The starting design was a 64-residue minibinder of three helices, modelled with its long first helix lying across a bacterial DUF1343 domain-containing protein. All structures and binding outcomes described here were computed predictions, not measurements.

Target sequence: MKNWERSMDYSQTGLSWVQPSPNMPTLDTAWVYPGMCLIEGTNISEGRGTTKPFEIIGTPYIDPDELAHVLNNLGLQGTTFRPLTFIPTFQKWCGQNCGGVQIHVTDRKQFKPFLTGIAVIREIAHMYPESFKWRNPPYEFETIKMPIDILTGDSSISHMINNYAPLEIIESSWQKDLDSFQKLRKQFLIYK

Starting design: GFSFARFLLLMEQHQEEVMTEWQEEVQKNKLNKKEQKKLMKKIMKKYFGDLEEQIDKFIELFFR

Predicted complex (target, then binder):
Amino acid sequence: MKNWERSMDYSQTGLSWVQPSPNMPTLDTAWVYPGMCLIEGTNISEGRGTTKPFEIIGTPYIDPDELAHVLNNLGLQGTTFRPLTFIPTFQKWCGQNCGGVQIHVTDRKQFKPFLTGIAVIREIAHMYPESFKWRNPPYEFETIKMPIDILTGDSSISHMINNYAPLEIIESSWQKDLDSFQKLRKQFLIYK
Amino acid sequence: GFSFARFLLLMEQHQEEVMTEWQEEVQKNKLNKKEQKKLMKKIMKKYFGDLEEQIDKFIELFFR
């Protein structure tokens, strides 16, 4: 109890003790970020310029109830999606009313951030094909590669998203690569 | 040669340990943004010390 009392006393500043950084306001932000960072490769707002960056996502062209319904029926483990609207104060869609979802992690052990980020992008691209766009370079000093391909490490993932590949197929594609990488990494560490 | 996506997928396996330890220290010591970045790198090197380039990219994006 004493640690809680000291924490509460500190909050008497009238502000949440939470955020030294506007883009990482809570522990929940950190949980979703390894997957929701992929949104930066699209024209979807990743929620920068709001109080919940990476936890809320959307665009002016999304129907929030429609998207939440679709996402909640994908069978994604450890997460649920709540419909909402928001207006970003800077960056993508600044000043515009966005429809989208808030991502809630309901079981951290079952939650798969990367797969979830892929699923969100795939569904939005499928539901709104005339409005969804991949972000173009430049990104992170790259002038040719698409930002999504930099974030995912290869162009095959964006191609599978564009073709509405089953999530199981997309996941298995990187799982084989990840297994090979970890095997090689263990061998490299032994000889160092 | 190691892709950032491979690093994110490895991070998933250690996410609870990394983020819980980081958040506890940030709150306990009321760390500023510079100190938060240094702490995150220190914690992540315990699990991914061989992947320092990917750690630095993650931190740059995480705190941007």
């Amino acid at each position: 109890m004493k640690n809680w009392e000291r924490s509460m006393d500190y909050s008497q500043t009238g502000l949440s003790w939470v955020q030294p950084s506007p883009n990482m306001p809570t522990l929940d932000t950190a949980w979703v970020y390894p997957g929701m960072c992929l949104i930066e490769g699209t024209n979807i707002s990743e929620g920068r310029g709001t109080t919940k960056p990476f936890e809320i996502i959307g665009t002016p062209y999304i129907d929030p109830d429609e998207l939440a319904h679709v996402l909640n029926n994908l069978g994604l483990q450890g997460t649920t999606f709540r419909p909402l609207t928001f207006i970003p104060t800077f960056q993508k869609w600044c000043g515009q009313n966005c429809g989208g979802v808030q991502i809630h992690v309901t079981d951290r052990k079952q939650f798969k951030p990367f797969l979830t980020g892929i699923a969100v992008i795939r569904e939005i691209a499928h539901m709104y094909p005339e409005s969804f766009k991949w972000r173009n370079p430049p990104y992170e000093f790259e002038t040719i590669k698409m930002p999504i391909d930099i974030l995912t490490g290869d162009s095959s993932i964006s191609h599978m998203i564009n073709n509405y590949a089953p999530l199981e197929i997309i996941e298995s594609s990187w799982q084989k690569d990840l297994d090979s990488f970890q095997k090689l990494r263990k061998q490299f560490l032994i000889y160092k | 040669g190691f892709s950032f996506a491979r690093f994110l997928l490895l991070m998933e396996q250690h996410q609870e340990e990394v983020m819980t330890e980081w958040q506890e220290e940030v709150q306990k010591n009321k760390l500023n943004k510079k100190e938060q970045k240094k702490l995150m790198k220190k914690i992540m090197k315990k699990y991914f010390g061989d992947l320092e380039e990917q750690i630095d990219k993650f931190i740059e994006l995480f705190f941007r």

Near the binder's N-terminus, Ala5, Leu8 and Leu9 gathered around target Phe114, while Phe2 and Leu10 rested against target Phe181. Further along the helix, Gln15 and Glu16 met target Trp31, and Gln27 reached target Trp17. The second helix touched target Pro20 and Arg185, and the third lay against target Tyr33 and Glu140.

In round 1, the computed verdict on Arg64Glu was essentially unchanged binding. The binder's terminal arginine had formed salt bridges with target Glu40 and Glu140 but sat near the like charge of target Arg48. Glutamate paired with Arg48 instead, and the pose shifted. This patch carried both charges, so the reversal plausibly traded one attraction for another. The starting design remained the parent sequence.

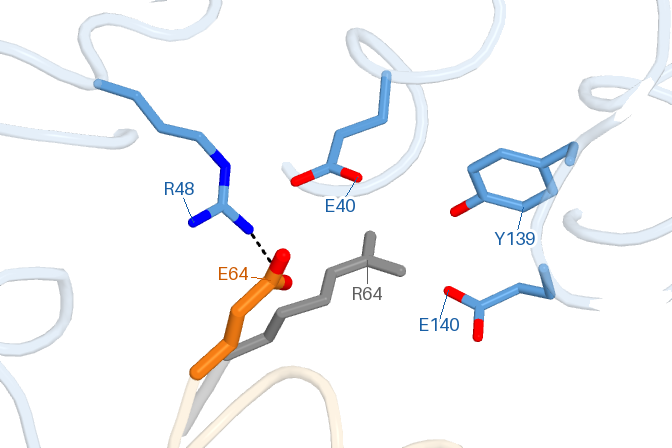
Arg64Glu, with the old side chain in gray, the new one in orange, and target Glu40, Arg48, Tyr139 and Glu140 in blue. Only one of the repeated predictions is pictured each time, with dashes for its possible hydrogen bonds; the text goes by what most predictions agree on, which may be fewer bonds.

With Phe2Ile/Arg6Gln/Gln27Asn in place for round 2, predicted binding stayed about level. Binder Ile2 still lay against target Phe181, Gln6 gave up the salt bridge to target Asp177, and Asn27 exchanged contact with target Trp17 for a hydrogen bond to the backbone of target Ser16. Gains and losses may have cancelled in the shifted pose. None of the substitutions was kept.

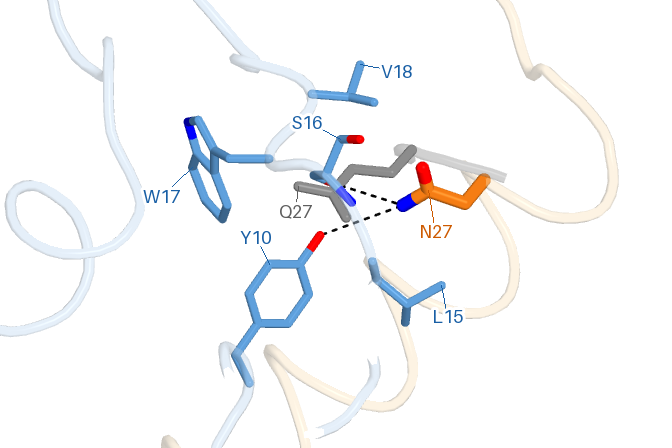
Gln27Asn beside target Tyr10, Leu15, Ser16, Trp17 and Val18.

Gln27His, in round 3, was expected to strengthen the complex. Where glutamine had leaned on target Trp17, histidine settled against Leu15 and Val18 of the same target loop and hydrogen-bonded to its Ser16 backbone. A flat ring with polar nitrogens can do both jobs, which may explain the gain, since asparagine had supplied only the hydrogen bond. The pose also moved, bringing binder Met19 onto target Trp17. His27 entered the parent sequence.

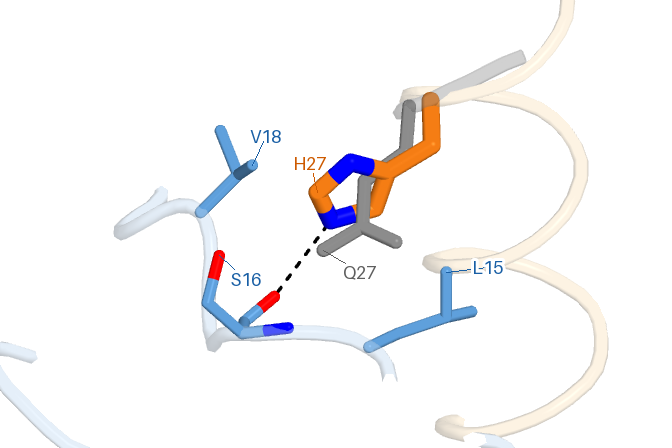
Gln27His with target Leu15, Ser16 and Val18, the old binder laid onto the new pose.

In round 4, modelled affinity following Glu17Leu stayed close to that of the parent sequence. Both side chains only grazed target Arg6, so leucine apparently found little surface to bury. Binder Glu16 gained a salt bridge with target Arg108 to no evident benefit, and Glu17 was retained.

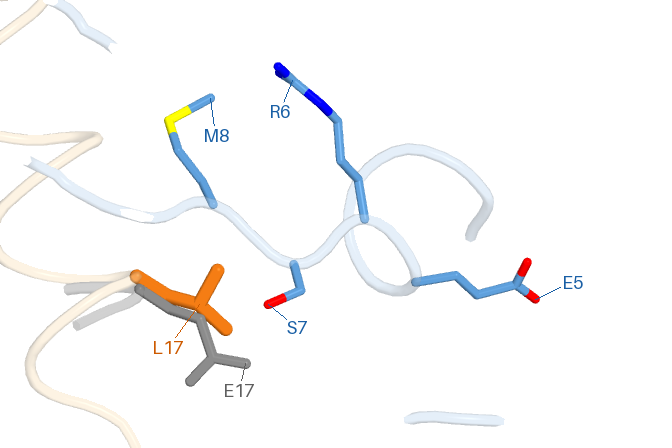
Glu17Leu near target Glu5, Arg6, Ser7 and Met8.

Summed up in a word, the prediction for Tyr47Ile in round 5 was better. This second-helix position hydrogen-bonded to target Arg185 through its backbone both before and after, so its own contacts did not explain the gain. Elsewhere, binder Leu61 came against target Glu140 and binder Phe62 against target Tyr33, while binder Asp50 lost its salt bridge to Arg185. The smaller side chain may have let the third helix settle differently. Ile47 was carried forward.

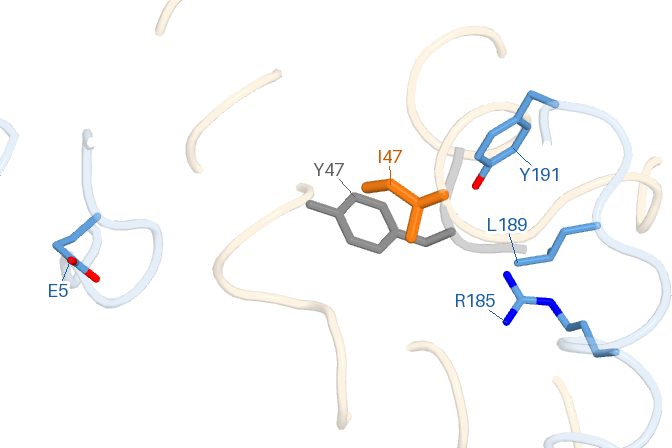
Tyr47Ile with target Glu5, Arg185, Leu189 and Tyr191.

The modelled verdict on Ser3Asp/Phe48Tyr/Phe63Ile in round 6 was greatly reduced binding. Binder Ser3 had touched target Gly153, whereas aspartate found no stable partner, and neighbouring Phe2 came away from target Phe181. Binder position 48 still only brushed target Arg185, and position 63 still met target Pro20. Repulsion between the new aspartate and target Asp154 was one possible cause, but the substitutions could not be judged separately. All were dropped.

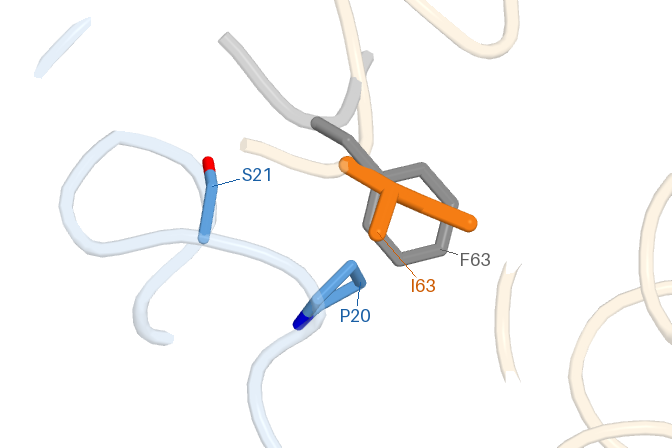
Phe63Ile beside target Pro20 and Ser21.

With Glu60Arg in place for round 7, predicted binding rose. Glutamate at this third-helix position had made no lasting contact in the parent sequence, and in the starting design it had sat close to the like charge of target Glu140. Arginine formed a salt bridge with that residue, the likeliest source of the gain. The backbones of binder Phe4 and Ala5 also picked up hydrogen bonds to the backbone of target Thr152. Arg60 was kept.

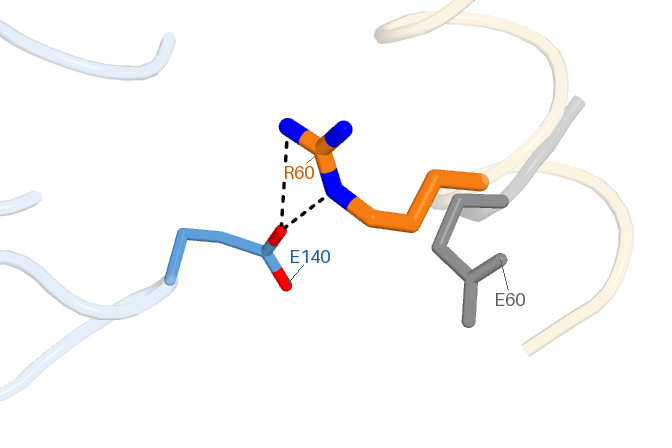
Glu60Arg and target Glu140.

Gln36Met, in round 8, was expected to leave the complex about as strong as before. Glutamine on the second helix had skimmed target Val18, Gln19 and Pro20, while methionine made firmer contact with Val18. That extra nonpolar contact seemed too small to matter, and the parent sequence stood.

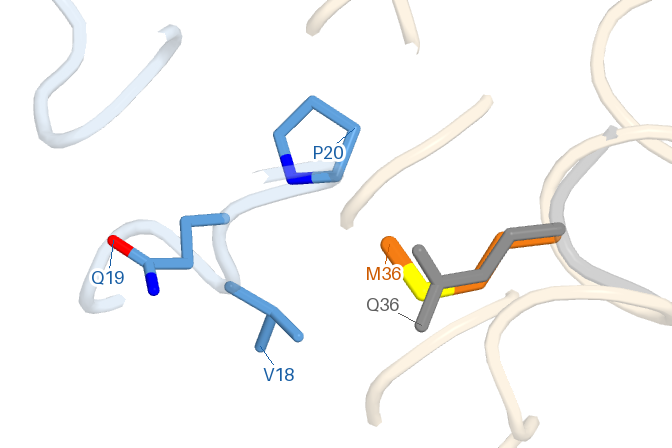
Gln36Met alongside target Val18, Gln19 and Pro20.

In round 9, computed affinity following Phe4Tyr/Leu9Val/Met11Tyr increased over the parent sequence. Binder Tyr4 kept the backbone hydrogen bond with target Thr152 but lost phenylalanine's contact with target Leu151. Val9 reached target Phe114, Trp174 and Leu178, as leucine had, and Tyr11 lay against target Pro34, which methionine had hardly reached. Binder Arg6 also gained a salt bridge to target Asp154 and contacts with target Ser173 and Trp174. Aromatic rings often sit well on proline, but no single substitution could be credited. All three joined the parent sequence.

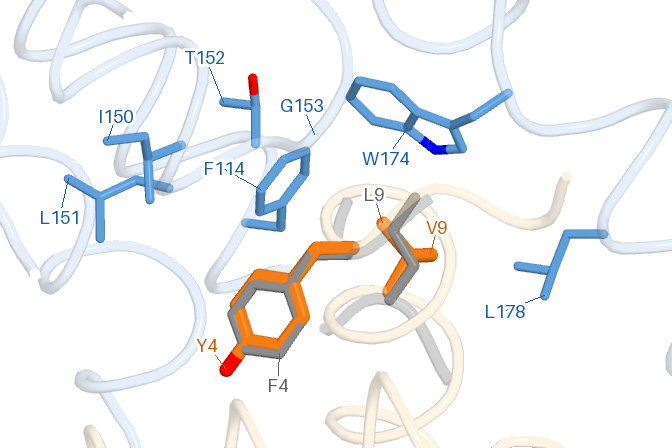
Leu9Val and Phe4Tyr among target Phe114, Leu151, Thr152, Trp174 and Leu178.

Put briefly, the prediction for Leu8Phe in round 10 was far worse. Leucine had fitted against target Pro34 and Phe114, and phenylalanine touched both while adding target Cys37. However, binder Tyr4 lost its hydrogen bond to target Thr152, Arg6 its salt bridge to target Asp154, and Glu12 its contact with target Pro34. The larger ring probably wedged the first helix out of position. Leu8 stayed.

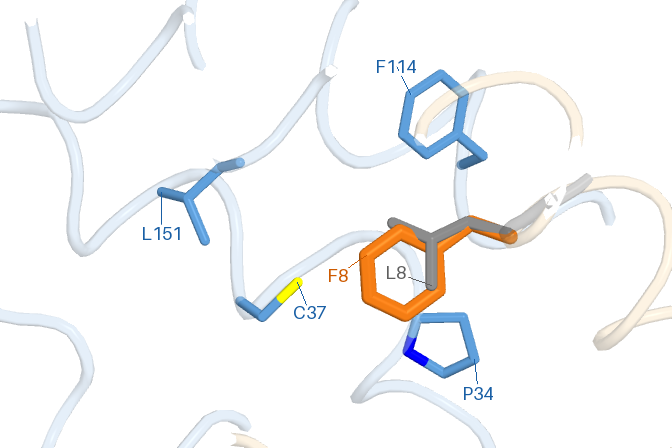
Leu8Phe amid target Pro34, Cys37, Phe114 and Leu151.

The computed verdict on Arg6Gln, tried alone in round 11, was roughly unchanged binding. Glutamine gave up the salt bridges to target Asp154 and Asp177 but stayed against target Trp174 and hydrogen-bonded to its backbone, while binder Phe2 gained contact with target Leu178. The charge pairs therefore appeared replaceable, perhaps because water competes well for such groups. The parent sequence kept Arg6.

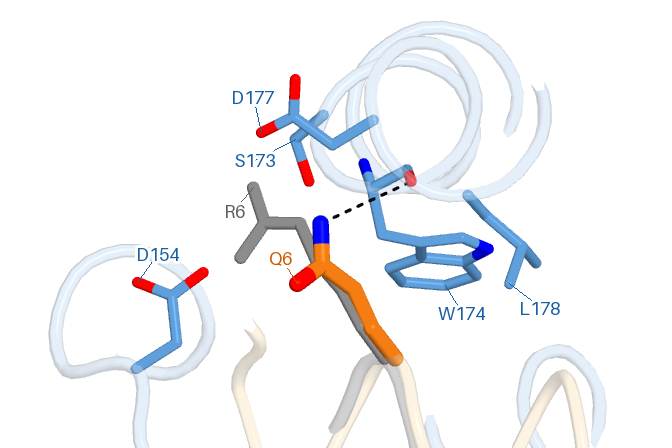
Arg6Gln with target Asp154, Ser173, Trp174, Asp177 and Leu178.

With Phe48Leu in place for round 12, modelled binding held about level. Either side chain at this second-helix position made only glancing contact with target Phe181 and Arg185, suggesting that the interface did not rely on the ring. The substitution was not adopted.

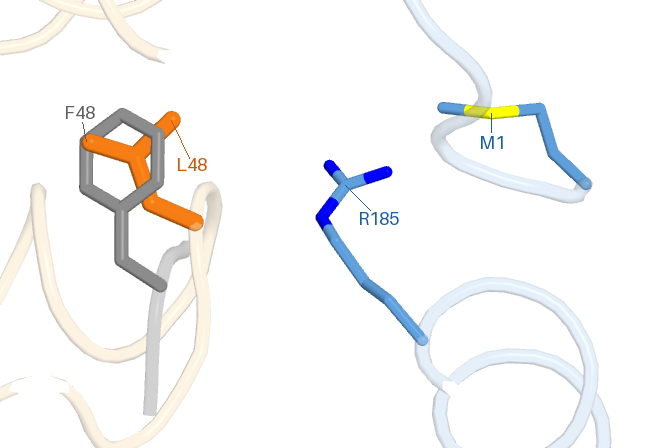
Phe48Leu near target Met1 and Arg185.

Ser3Thr, in round 13, was expected to leave the strength of the complex much the same. Serine in the binder's N-terminal loop had by then only brushed target Thr152, Gly153 and Asp154. Threonine, with its extra methyl group, sat more closely against the latter two, apparently to little effect. Ser3 remained.

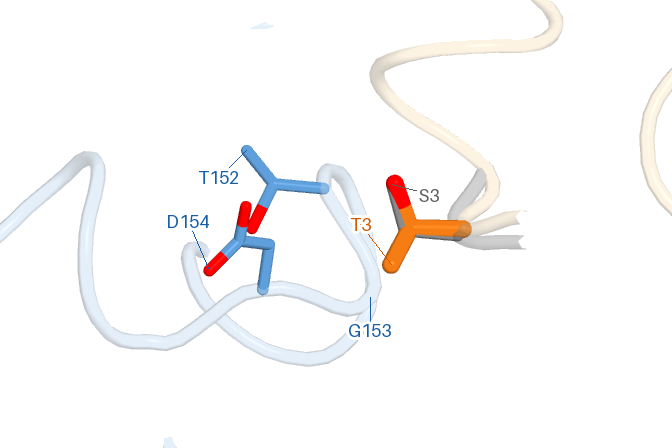
Ser3Thr beside target Thr152, Gly153 and Asp154.

In round 14, predicted affinity following Tyr4Lys decreased relative to the parent sequence. Lysine scarcely reached target Asp177, and the backbone hydrogen bond to target Thr152 disappeared. Binder Ala5 lost its own hydrogen bond there, along with its packing against target Phe114 and Thr152. Since both phenylalanine and tyrosine had allowed this backbone pairing, an aromatic residue may have helped seat the start of the helix. Tyr4 was retained.

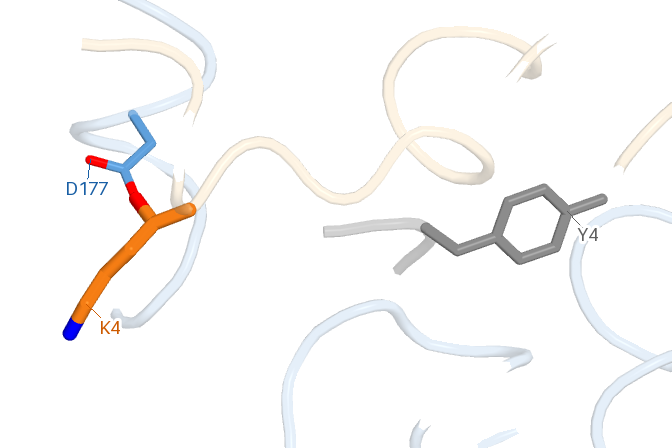
Tyr4Lys with target Asp177, the old binder laid onto the new pose.

In a word, the prediction for Gln23Ile in round 15 was worse. Glutamine on the first helix had nestled against target Tyr10, Trp17 and Val18, hydrogen-bonding to Tyr10 and to the Val18 backbone. Isoleucine kept the packing and added target Leu15, but its side chain could not hydrogen-bond. The added nonpolar contact seemingly did not repay that loss, and Gln23 stayed.

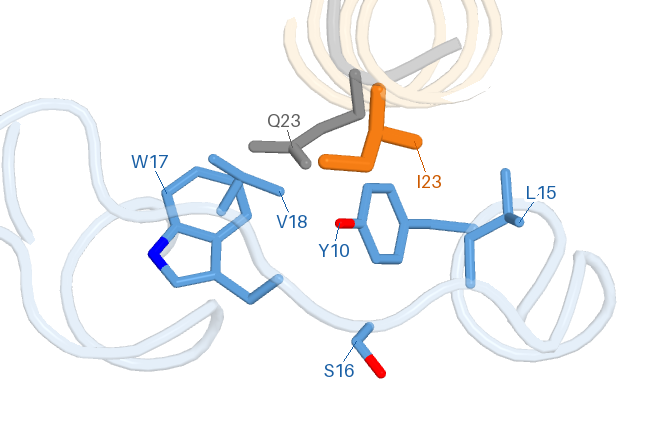
Gln23Ile among target Tyr10, Leu15, Ser16, Trp17 and Val18.

The modelled verdict on Leu8Tyr in round 16 was sharply reduced binding. Like phenylalanine, tyrosine added target Cys37 to leucine's contacts with target Pro34 and Phe114. Binder Arg6 lost its links to target Asp154 and Ser173, and binder Glu12 again left Pro34. The similar result for both rings pointed to bulk, more than the hydroxyl, as the likely cause. The substitution was discarded.

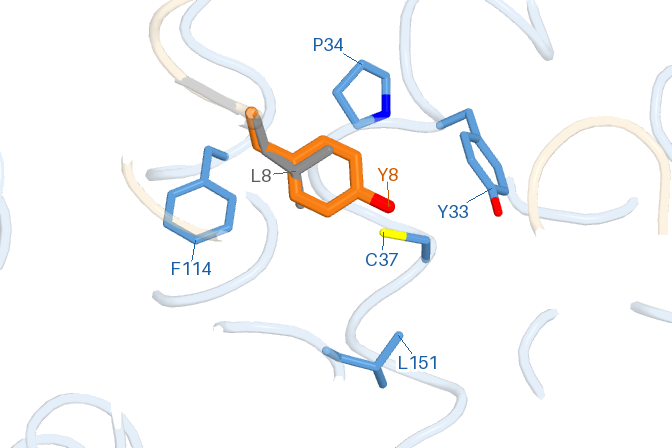
Leu8Tyr amid target Tyr33, Pro34, Cys37, Phe114 and Leu151.

The best design overall came from round 9 and carried Phe4Tyr/Leu9Val/Met11Tyr/Gln27His/Tyr47Ile/Glu60Arg. It was predicted to bind far better than the starting design, with a confidently modelled interface.

Final design: GFSYARFLVLYEQHQEEVMTEWQEEVHKNKLNKKEQKKLMKKIMKKIFGDLEEQIDKFIRLFFR

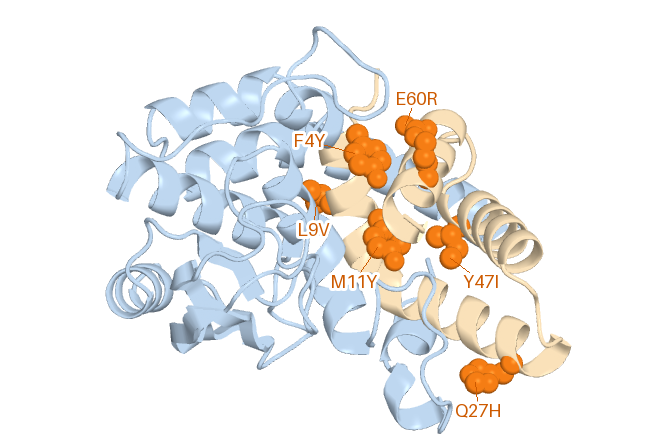
The final complex, with the target in pale blue, the binder in pale orange and side chains that differ from the start as orange spheres.

The predictions favored a first helix seated around target Phe114 by compact nonpolar side chains: alanine at binder position 5, leucine at 8, and valine or leucine at 9. An aromatic residue at 4 went with backbone pairing to target Thr152, and tyrosine at 11 covered target Pro34, though its contribution was never isolated. Along the target stretch from Tyr10 to Val18, they favored side chains that both packed and hydrogen-bonded, namely binder Gln23 and His27. They also favored arginine at binder position 60, opposite target Glu140, and isoleucine at 47 for less clear reasons.

The binder substitutions to avoid, by these predictions, were aromatic rings at 8, lysine at 4, a purely nonpolar residue such as isoleucine at 23, and the combination Ser3Asp/Phe48Tyr/Phe63Ile. Extra packing at the margins brought little, and where it came at the cost of existing hydrogen bonds, as at 8 and 23, predicted binding fell.